# Substitutions in a minibinder against poxvirus protein K3

The target is protein K3 from Chordopoxvirinae.

Target sequence: MLAFCYSLPNAGDVIKGRVYEKDYALYIYLFDYPHFEAILAESVKMHMDRYVEYRDKLVGKTVKVKVIRVDYTKGYIDVNYKRMCRHQ

Starting binder: DEEVRRLDAEVETKLKGLLARVDAEKPGSKENNRLIAAALIVIMARRRPNTADEYRAVIAFLESV

Predicted complex (target, then binder):
Amino acid sequence: MLAFCYSLPNAGDVIKGRVYEKDYALYIYLFDYPHFEAILAESVKMHMDRYVEYRDKLVGKTVKVKVIRVDYTKGYIDVNYKRMCRHQ
Amino acid sequence: DEEVRRLDAEVETKLKGLLARVDAEKPGSKENNRLIAAALIVIMARRRPNTADEYRAVIAFLESV
């Protein structure tokens, strides 16, 4: 498990990453935590119409996200969208 | 722990099958949307430390879709 070899963020941290789509959900490549999979937890609960608009807005963009939950055993990070960084 | 790992692997296999069904449906159709919603439930369920019984519940859900 990579989690024991690398630092993880804390819940409440606001951090930066780039949004990508996988399997109809939005994920974040976290610049400071590249070894861990972060999911935009809010994207999983959306109606498809809202998801498509959200995806089209965010995929490929650099954003700030707030860490909501960290699973230290599996190295999963749940985040919420905060804002788009200017001039992606 | 071996049983939990075996059940997680079974969930992964069934989830891959469900995602293939999503890809086979017409994008935006009622069935496509239903299958996507089911897949996302499983994706999120796998991201937490499940007991064997919780994994069996996920498998039962997958079989019901």

All structures and binding changes described here are computed predictions, not experimental observations.

## 1. p.Ile36Phe

Should we worry that p.Ile36Phe might wreck predicted binding?

Yes, binding is predicted to be far worse than for the starting design, which remains the parent. Ile36, on binder helix 2, rests against target Tyr24 and Met48. With phenylalanine, the binder cannot be placed reliably, which suggests that the rigid ring is too bulky for this site.

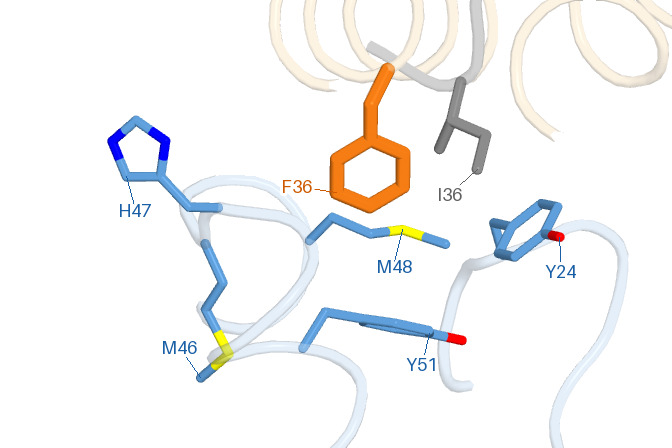
Binder p.Ile36Phe near target Tyr24, Met48 and Tyr51, with the old side chain gray, the new one orange and target residues blue. In every panel, a dashed line is a polar contact in that particular model; the text counts only contacts that most of the models share.

## 2. p.Tyr55Asp

Does p.Tyr55Asp retain, exceed or fall short of the parent's predicted binding?

It falls far short in the prediction. Tyr55, on binder helix 3, hydrogen-bonds to target Lys74, whereas the variant has no dependable docking arrangement. Aspartate could complement lysine's charge, but may be too short to stand in for tyrosine.

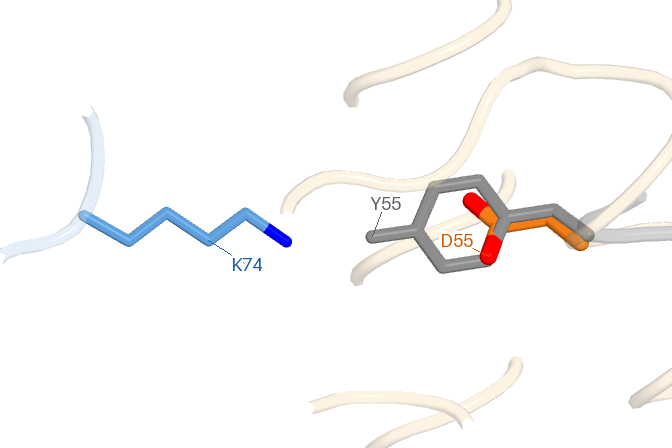
Binder p.Tyr55Asp, overlaid on the parent's pose, beside target Lys74.

## 3. p.Ala37Lys

Does p.Ala37Lys reduce modelled binding?

No, it greatly increases modelled binding, and this variant becomes the parent. Ala37, on binder helix 2, makes no lasting contact. Lysine lies against target Met48 and hydrogen-bonds to the backbone of target Val44 and Met46. Its long hydrocarbon stem and charged tip appear to suit this patch, outweighing the loss of binder Arg46's backbone hydrogen bond to target Lys74.

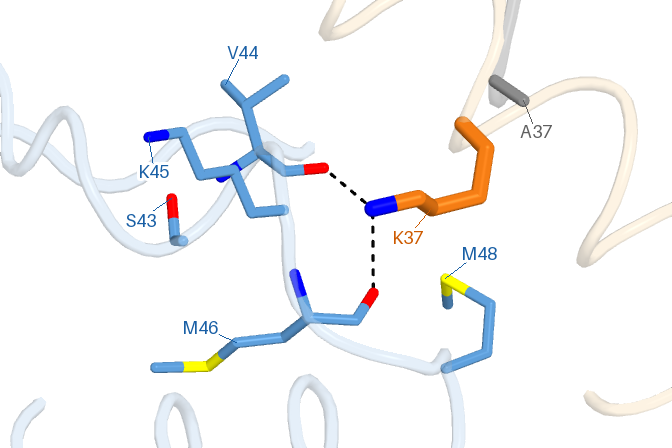
Binder p.Ala37Lys beside target Val44, Met46 and Met48.

## 4. p.Lys37Gly

Following p.Lys37Gly, how does the binder compare with the parent?

It is predicted to bind much worse, so Lys37 stays. Glycine gives up both hydrogen bonds and the contact with target Met48. Binder Arg46 regains its bond to target Lys74, but that again seems worth less than the lysine's contacts. Glycine may also loosen the helix.

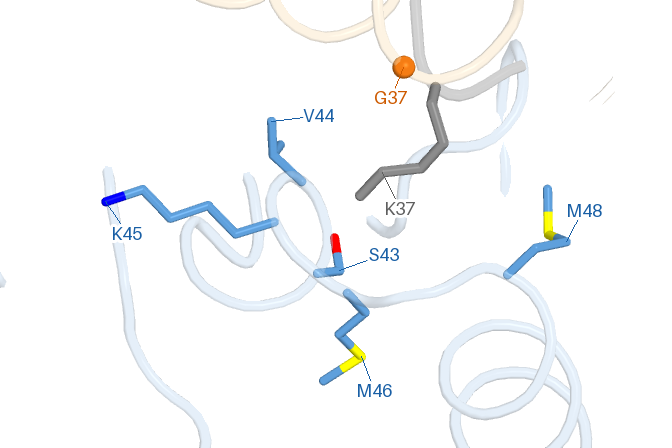
Binder p.Lys37Gly beside target Val44, Met46 and Met48.

## 5. p.Leu19His and p.Asp23Phe

Are p.Leu19His and p.Asp23Phe together cause for concern?

Yes, binding is predicted to worsen sharply, and neither is kept. On binder helix 1, Leu19 touches target Asp23 and Tyr24, while histidine retains only the first. The binder's own Asp23 touches and hydrogen-bonds to target Tyr24, which phenylalanine merely grazes. A looser hold on that tyrosine is a plausible cause, though this step cannot separate the two substitutions.

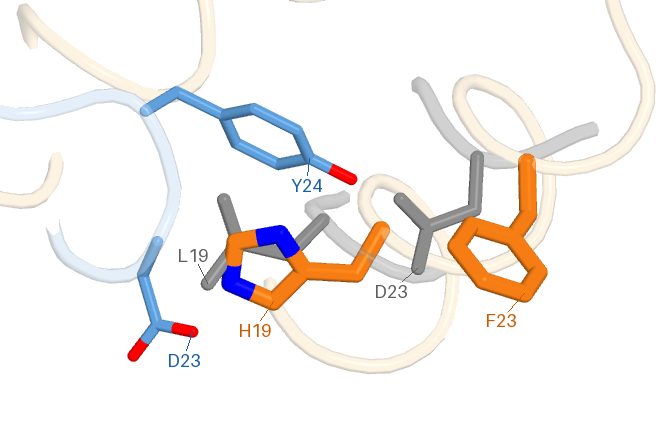
Binder p.Leu19His and p.Asp23Phe beside target Asp23 and Tyr24.

## 6. p.Met44Ala

Does p.Met44Ala match, surpass or trail the parent?

It trails in predicted binding and is dropped. Met44, on binder helix 2, lies against target Ile39 and Val44, and alanine seems too short to reach this hydrophobic patch. Binder Lys37 also loses its hydrogen bond to the target's Val44 backbone.

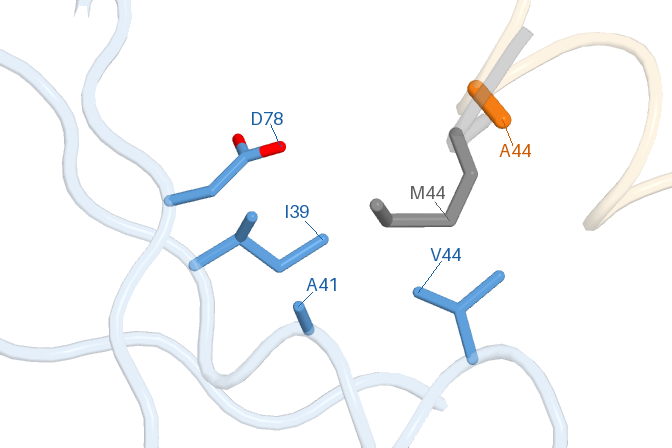
Binder p.Met44Ala near target Ile39, Ala41 and Val44.

## 7. p.Asp23Met

Does p.Asp23Met reduce computed binding?

Yes, computed binding falls, and the parent stands. Binder Asp23 hydrogen-bonds to target Tyr24, while methionine only brushes it. With binder Leu19 unchanged this time, the result suggests that the polar contact matters in its own right.

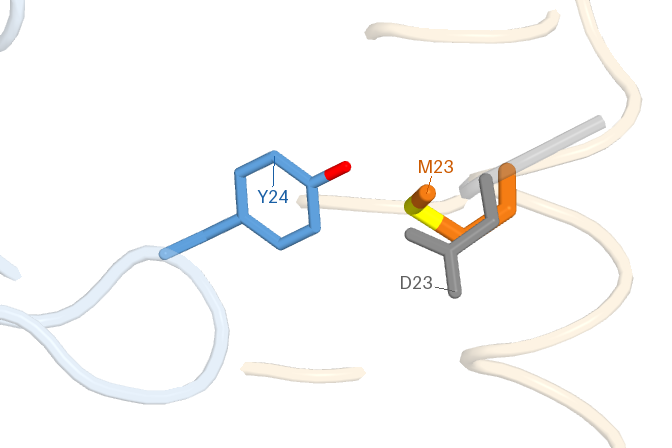
Binder p.Asp23Met beside target Tyr24.

## 8. p.Lys16Arg and p.Arg48Lys

After p.Lys16Arg and p.Arg48Lys, how does the binder compare with the parent?

It is predicted to bind better, and both substitutions carry forward. At position 16 on binder helix 1, neither residue makes a persistent target contact in this comparison. On helix 2, Arg48's backbone hydrogen bond to target Lys74 gives way to glancing contacts with target Asp71, Lys74 and Tyr76. These contacts do not explain the gain, and neither substitution can be credited alone.

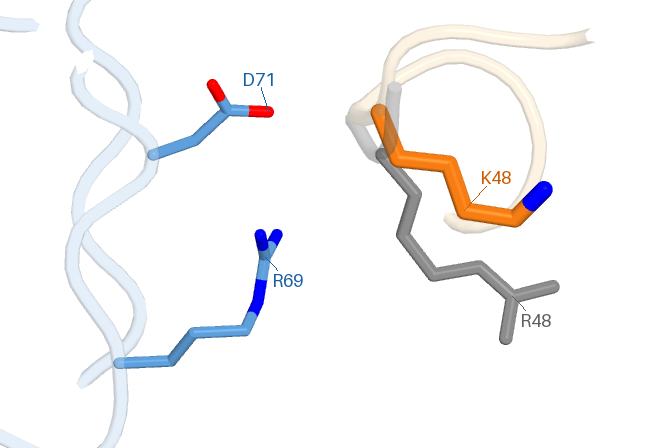
Binder p.Arg48Lys near target Arg69 and Asp71.

## 9. p.Val22Asn

Is there reason to worry about p.Val22Asn?

Yes, binding is predicted to worsen, so valine stays. Both residues, on binder helix 1, sit against target Tyr24, but a polar amide is probably a poorer partner for the ring. Elsewhere, binder Arg47 comes close to the similarly charged target Arg69.

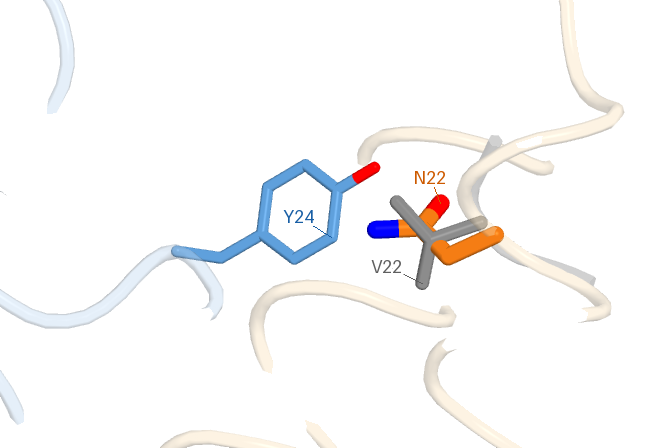
Binder p.Val22Asn beside target Tyr24.

## 10. p.Leu40Lys and p.Tyr55Arg

Do p.Leu40Lys and p.Tyr55Arg together retain, exceed or fall short of the parent's modelled binding?

Modelled binding falls far short, and both are discarded. Leu40, on binder helix 2, nestles against target Ala25, Val44 and Tyr51. Lysine keeps only Val44 and adds a hydrogen bond to the target's Met46 backbone. Meanwhile, binder Lys37 loses both hydrogen bonds, and binder Asn33 loses contact with target Met48.

Binder Tyr55, which only skims target Lys74 in this parent, becomes a positive charge close to it. Disrupted packing and repulsion could both contribute.

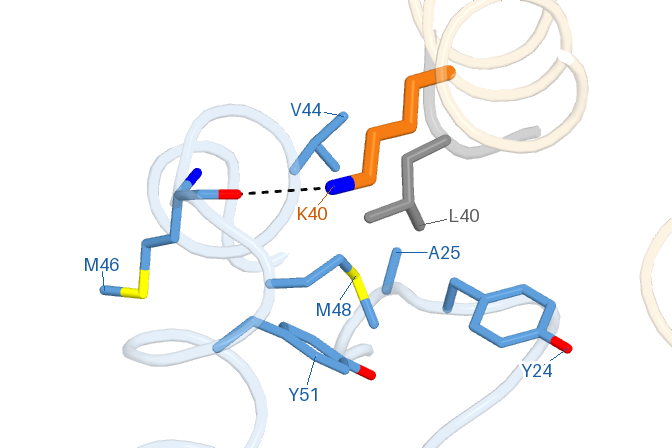
Binder p.Leu40Lys among target Ala25, Val44, Met46 and Tyr51.

## 11. p.Arg47Trp

Does p.Arg47Trp reduce predicted binding?

Yes, predicted binding drops, and arginine stays. Arg47, on binder helix 2, forms salt bridges with target Glu37 and Asp78, hydrogen-bonds to the backbone of target Glu37 and Ile77, and lies against target Ile39 and Tyr76.

Tryptophan keeps that packing and the Ile77 bond, adds contacts with target Tyr27 and Ala38, and hydrogen-bonds to Asp78. Its broader surface apparently cannot repay the loss of the salt bridges.

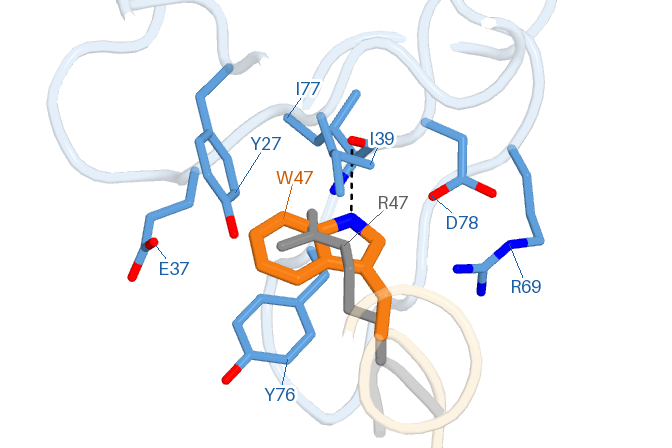
Binder p.Arg47Trp among target Tyr27, Glu37, Ile39, Tyr76, Ile77 and Asp78.

## 12. p.Arg47Val

Following p.Arg47Val, how does the binder fare against the parent?

It is expected to bind far worse and is set aside. No trustworthy arrangement of the complex emerges. Short, nonpolar valine presumably lacks both the reach and the chemistry that arginine brings to target Glu37, Ile77 and Asp78.

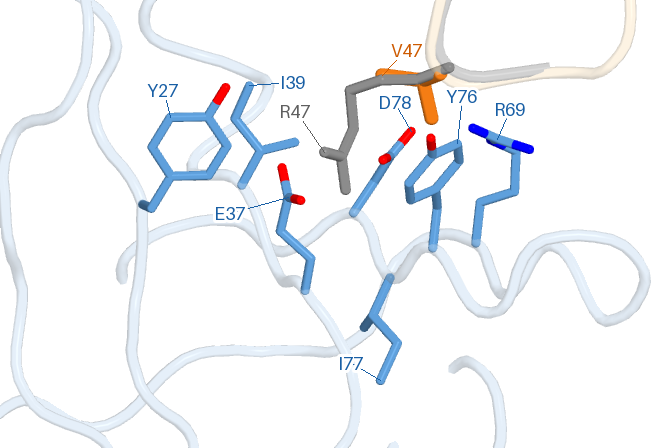
Binder p.Arg47Val, overlaid on the parent's pose, near target Glu37, Ile77 and Asp78.

## 13. p.Arg46Val and p.Arg47His

Should combining p.Arg46Val and p.Arg47His worry us?

Yes, binding is predicted to weaken, and the parent is unchanged. Position 46 on binder helix 2 has only faint contacts before and after. His47 loses the salt bridges but, like tryptophan, still touches target Ile39 and Tyr76 and hydrogen-bonds to the target's Ile77 backbone. That may limit the damage, although the two substitutions' effects are not separated.

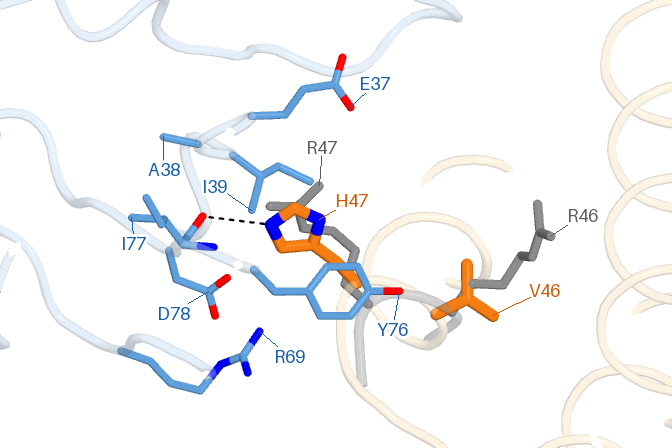
Binder p.Arg46Val and p.Arg47His near target Glu37, Ile39, Tyr76, Ile77 and Asp78.

## 14. p.Asn33Trp

Does p.Asn33Trp equal, exceed or fall below the parent's computed binding?

Computed binding falls far below, so asparagine stays. Asn33, on binder helix 2, touches target Met48. Tryptophan also reaches target His47 and Tyr51, but binder Ile36 and Lys37 both lose contact with Met48. The large ring seems to gain its contacts at its neighbors' expense.

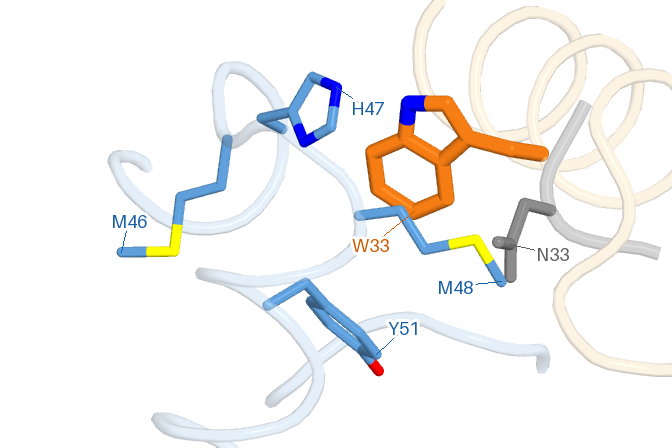
Binder p.Asn33Trp beside target His47, Met48 and Tyr51.

## 15. p.Pro49Ala

Does p.Pro49Ala reduce predicted binding?

No, predicted binding increases, making this variant the parent. Pro49, in the loop after binder helix 2, rests against target Asp71 and Thr73. Alanine instead makes a backbone hydrogen bond to target Lys74, plausibly because removing proline frees an amide NH and relaxes the loop. Binder Arg47 also shifts its backbone hydrogen bond from target Arg69 to Lys74, although its charge now lies near Arg69.

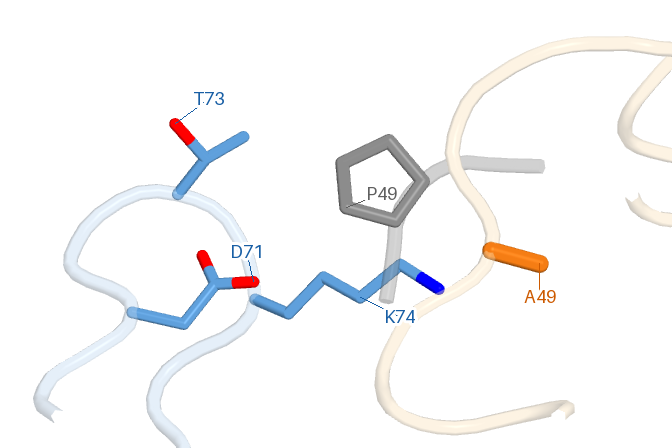
Binder p.Pro49Ala near target Asp71, Thr73 and Lys74.

## 16. p.Arg16Asp and p.Arg47Lys

With p.Arg16Asp and p.Arg47Lys, how does the binder compare with the parent?

It is predicted to bind much worse, and neither is kept. In this parent, binder Arg16 forms a salt bridge with target Asp23, which aspartate loses. Binder Lys47 keeps the bridge to target Glu37, but not the one to Asp78 or the hydrogen bonds to the Glu37 and Ile77 backbone. Charge alone may not replace arginine's forked tip, though either substitution could drive the decline.

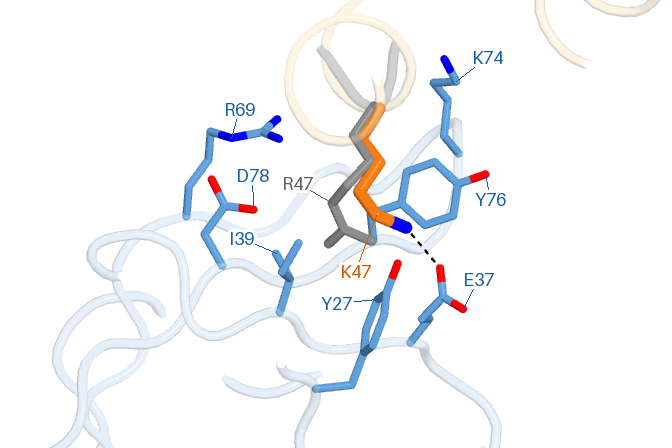
Binder p.Arg47Lys among target Tyr27, Glu37, Ile39, Tyr76 and Asp78.

## 17. p.Asp23Glu and p.Ala49Ser

Need we worry about p.Asp23Glu together with p.Ala49Ser?

No, predicted binding is about the same, and the parent is retained. Binder Glu23 still hydrogen-bonds to target Tyr24, and binder Ser49 keeps the backbone bond to target Lys74. Preserving these interactions probably explains the tolerance.

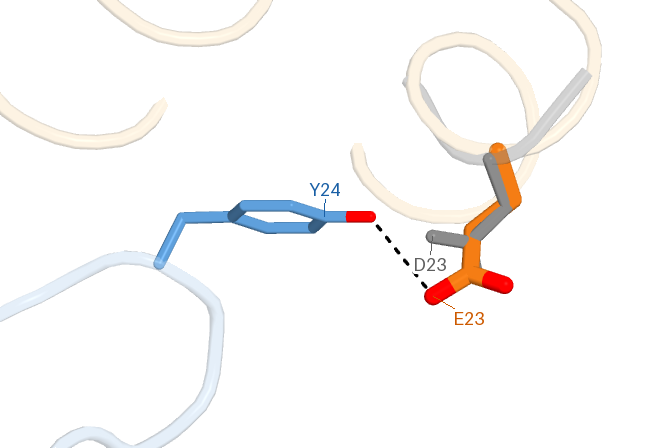
Binder p.Asp23Glu beside target Tyr24.

## 18. p.Arg47Leu

Does p.Arg47Leu retain, exceed or fall short of the parent's predicted binding?

It is predicted to fall far short and is dropped. As with valine, the binder's placement becomes uncertain. Leucine is longer, but its side chain offers none of arginine's salt bridges or hydrogen bonds, suggesting that hydrophobic bulk alone is insufficient here.

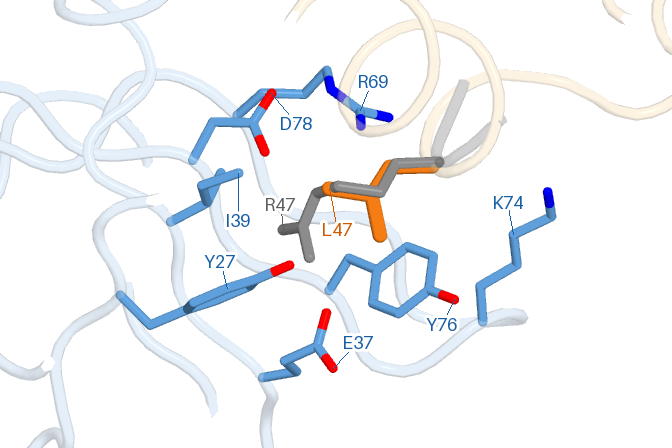
Binder p.Arg47Leu, overlaid on the parent's pose, near target Glu37, Ile39, Tyr76 and Asp78.

## What K3 wants from a binder

The best design comes from step 15. It carries p.Lys16Arg, p.Ala37Lys, p.Arg48Lys and p.Pro49Ala, and is predicted to bind far better than the start, with a confidently modelled interface.

Final binder: DEEVRRLDAEVETKLRGLLARVDAEKPGSKENNRLIKAALIVIMARRKANTADEYRAVIAFLESV

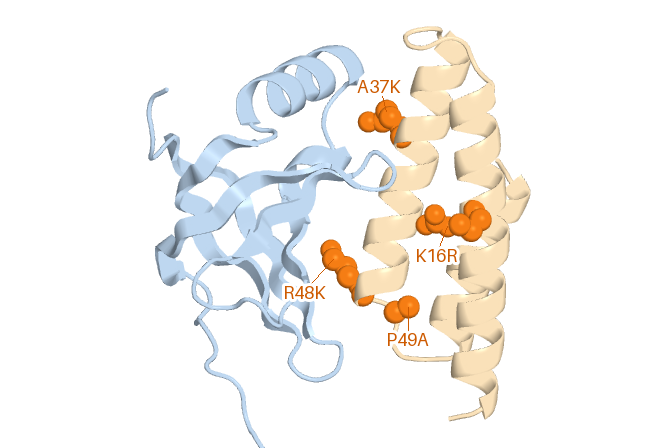
The final complex, with the target pale blue, the binder pale orange and side chains that differ from the start as orange spheres.

The predictions favor an interface carried by binder helix 2, with two long, positive side chains. Arg47 pairs with target Glu37 and Asp78, while Lys37 reaches the target backbone at Met46. Between them, hydrophobic binder residues Ile36, Leu40 and Met44 cover the surface around target Tyr24, Val44 and Met48.

On helix 1, the predictions favor nonpolar Leu19 and Val22 and an acidic residue at 23, all meeting target Tyr24. Target Lys74 is best served by binder Tyr55 and a small residue at 49 whose backbone can hydrogen-bond. Binder Arg16 and Lys48 are supported only as a pair.

The modelled losses argue against large rings at binder positions 33 and 36, very small residues at 37 and 44, and replacing Arg47, especially with valine or leucine. They also discourage aspartate at 55 and positive charges introduced together at 40 and 55.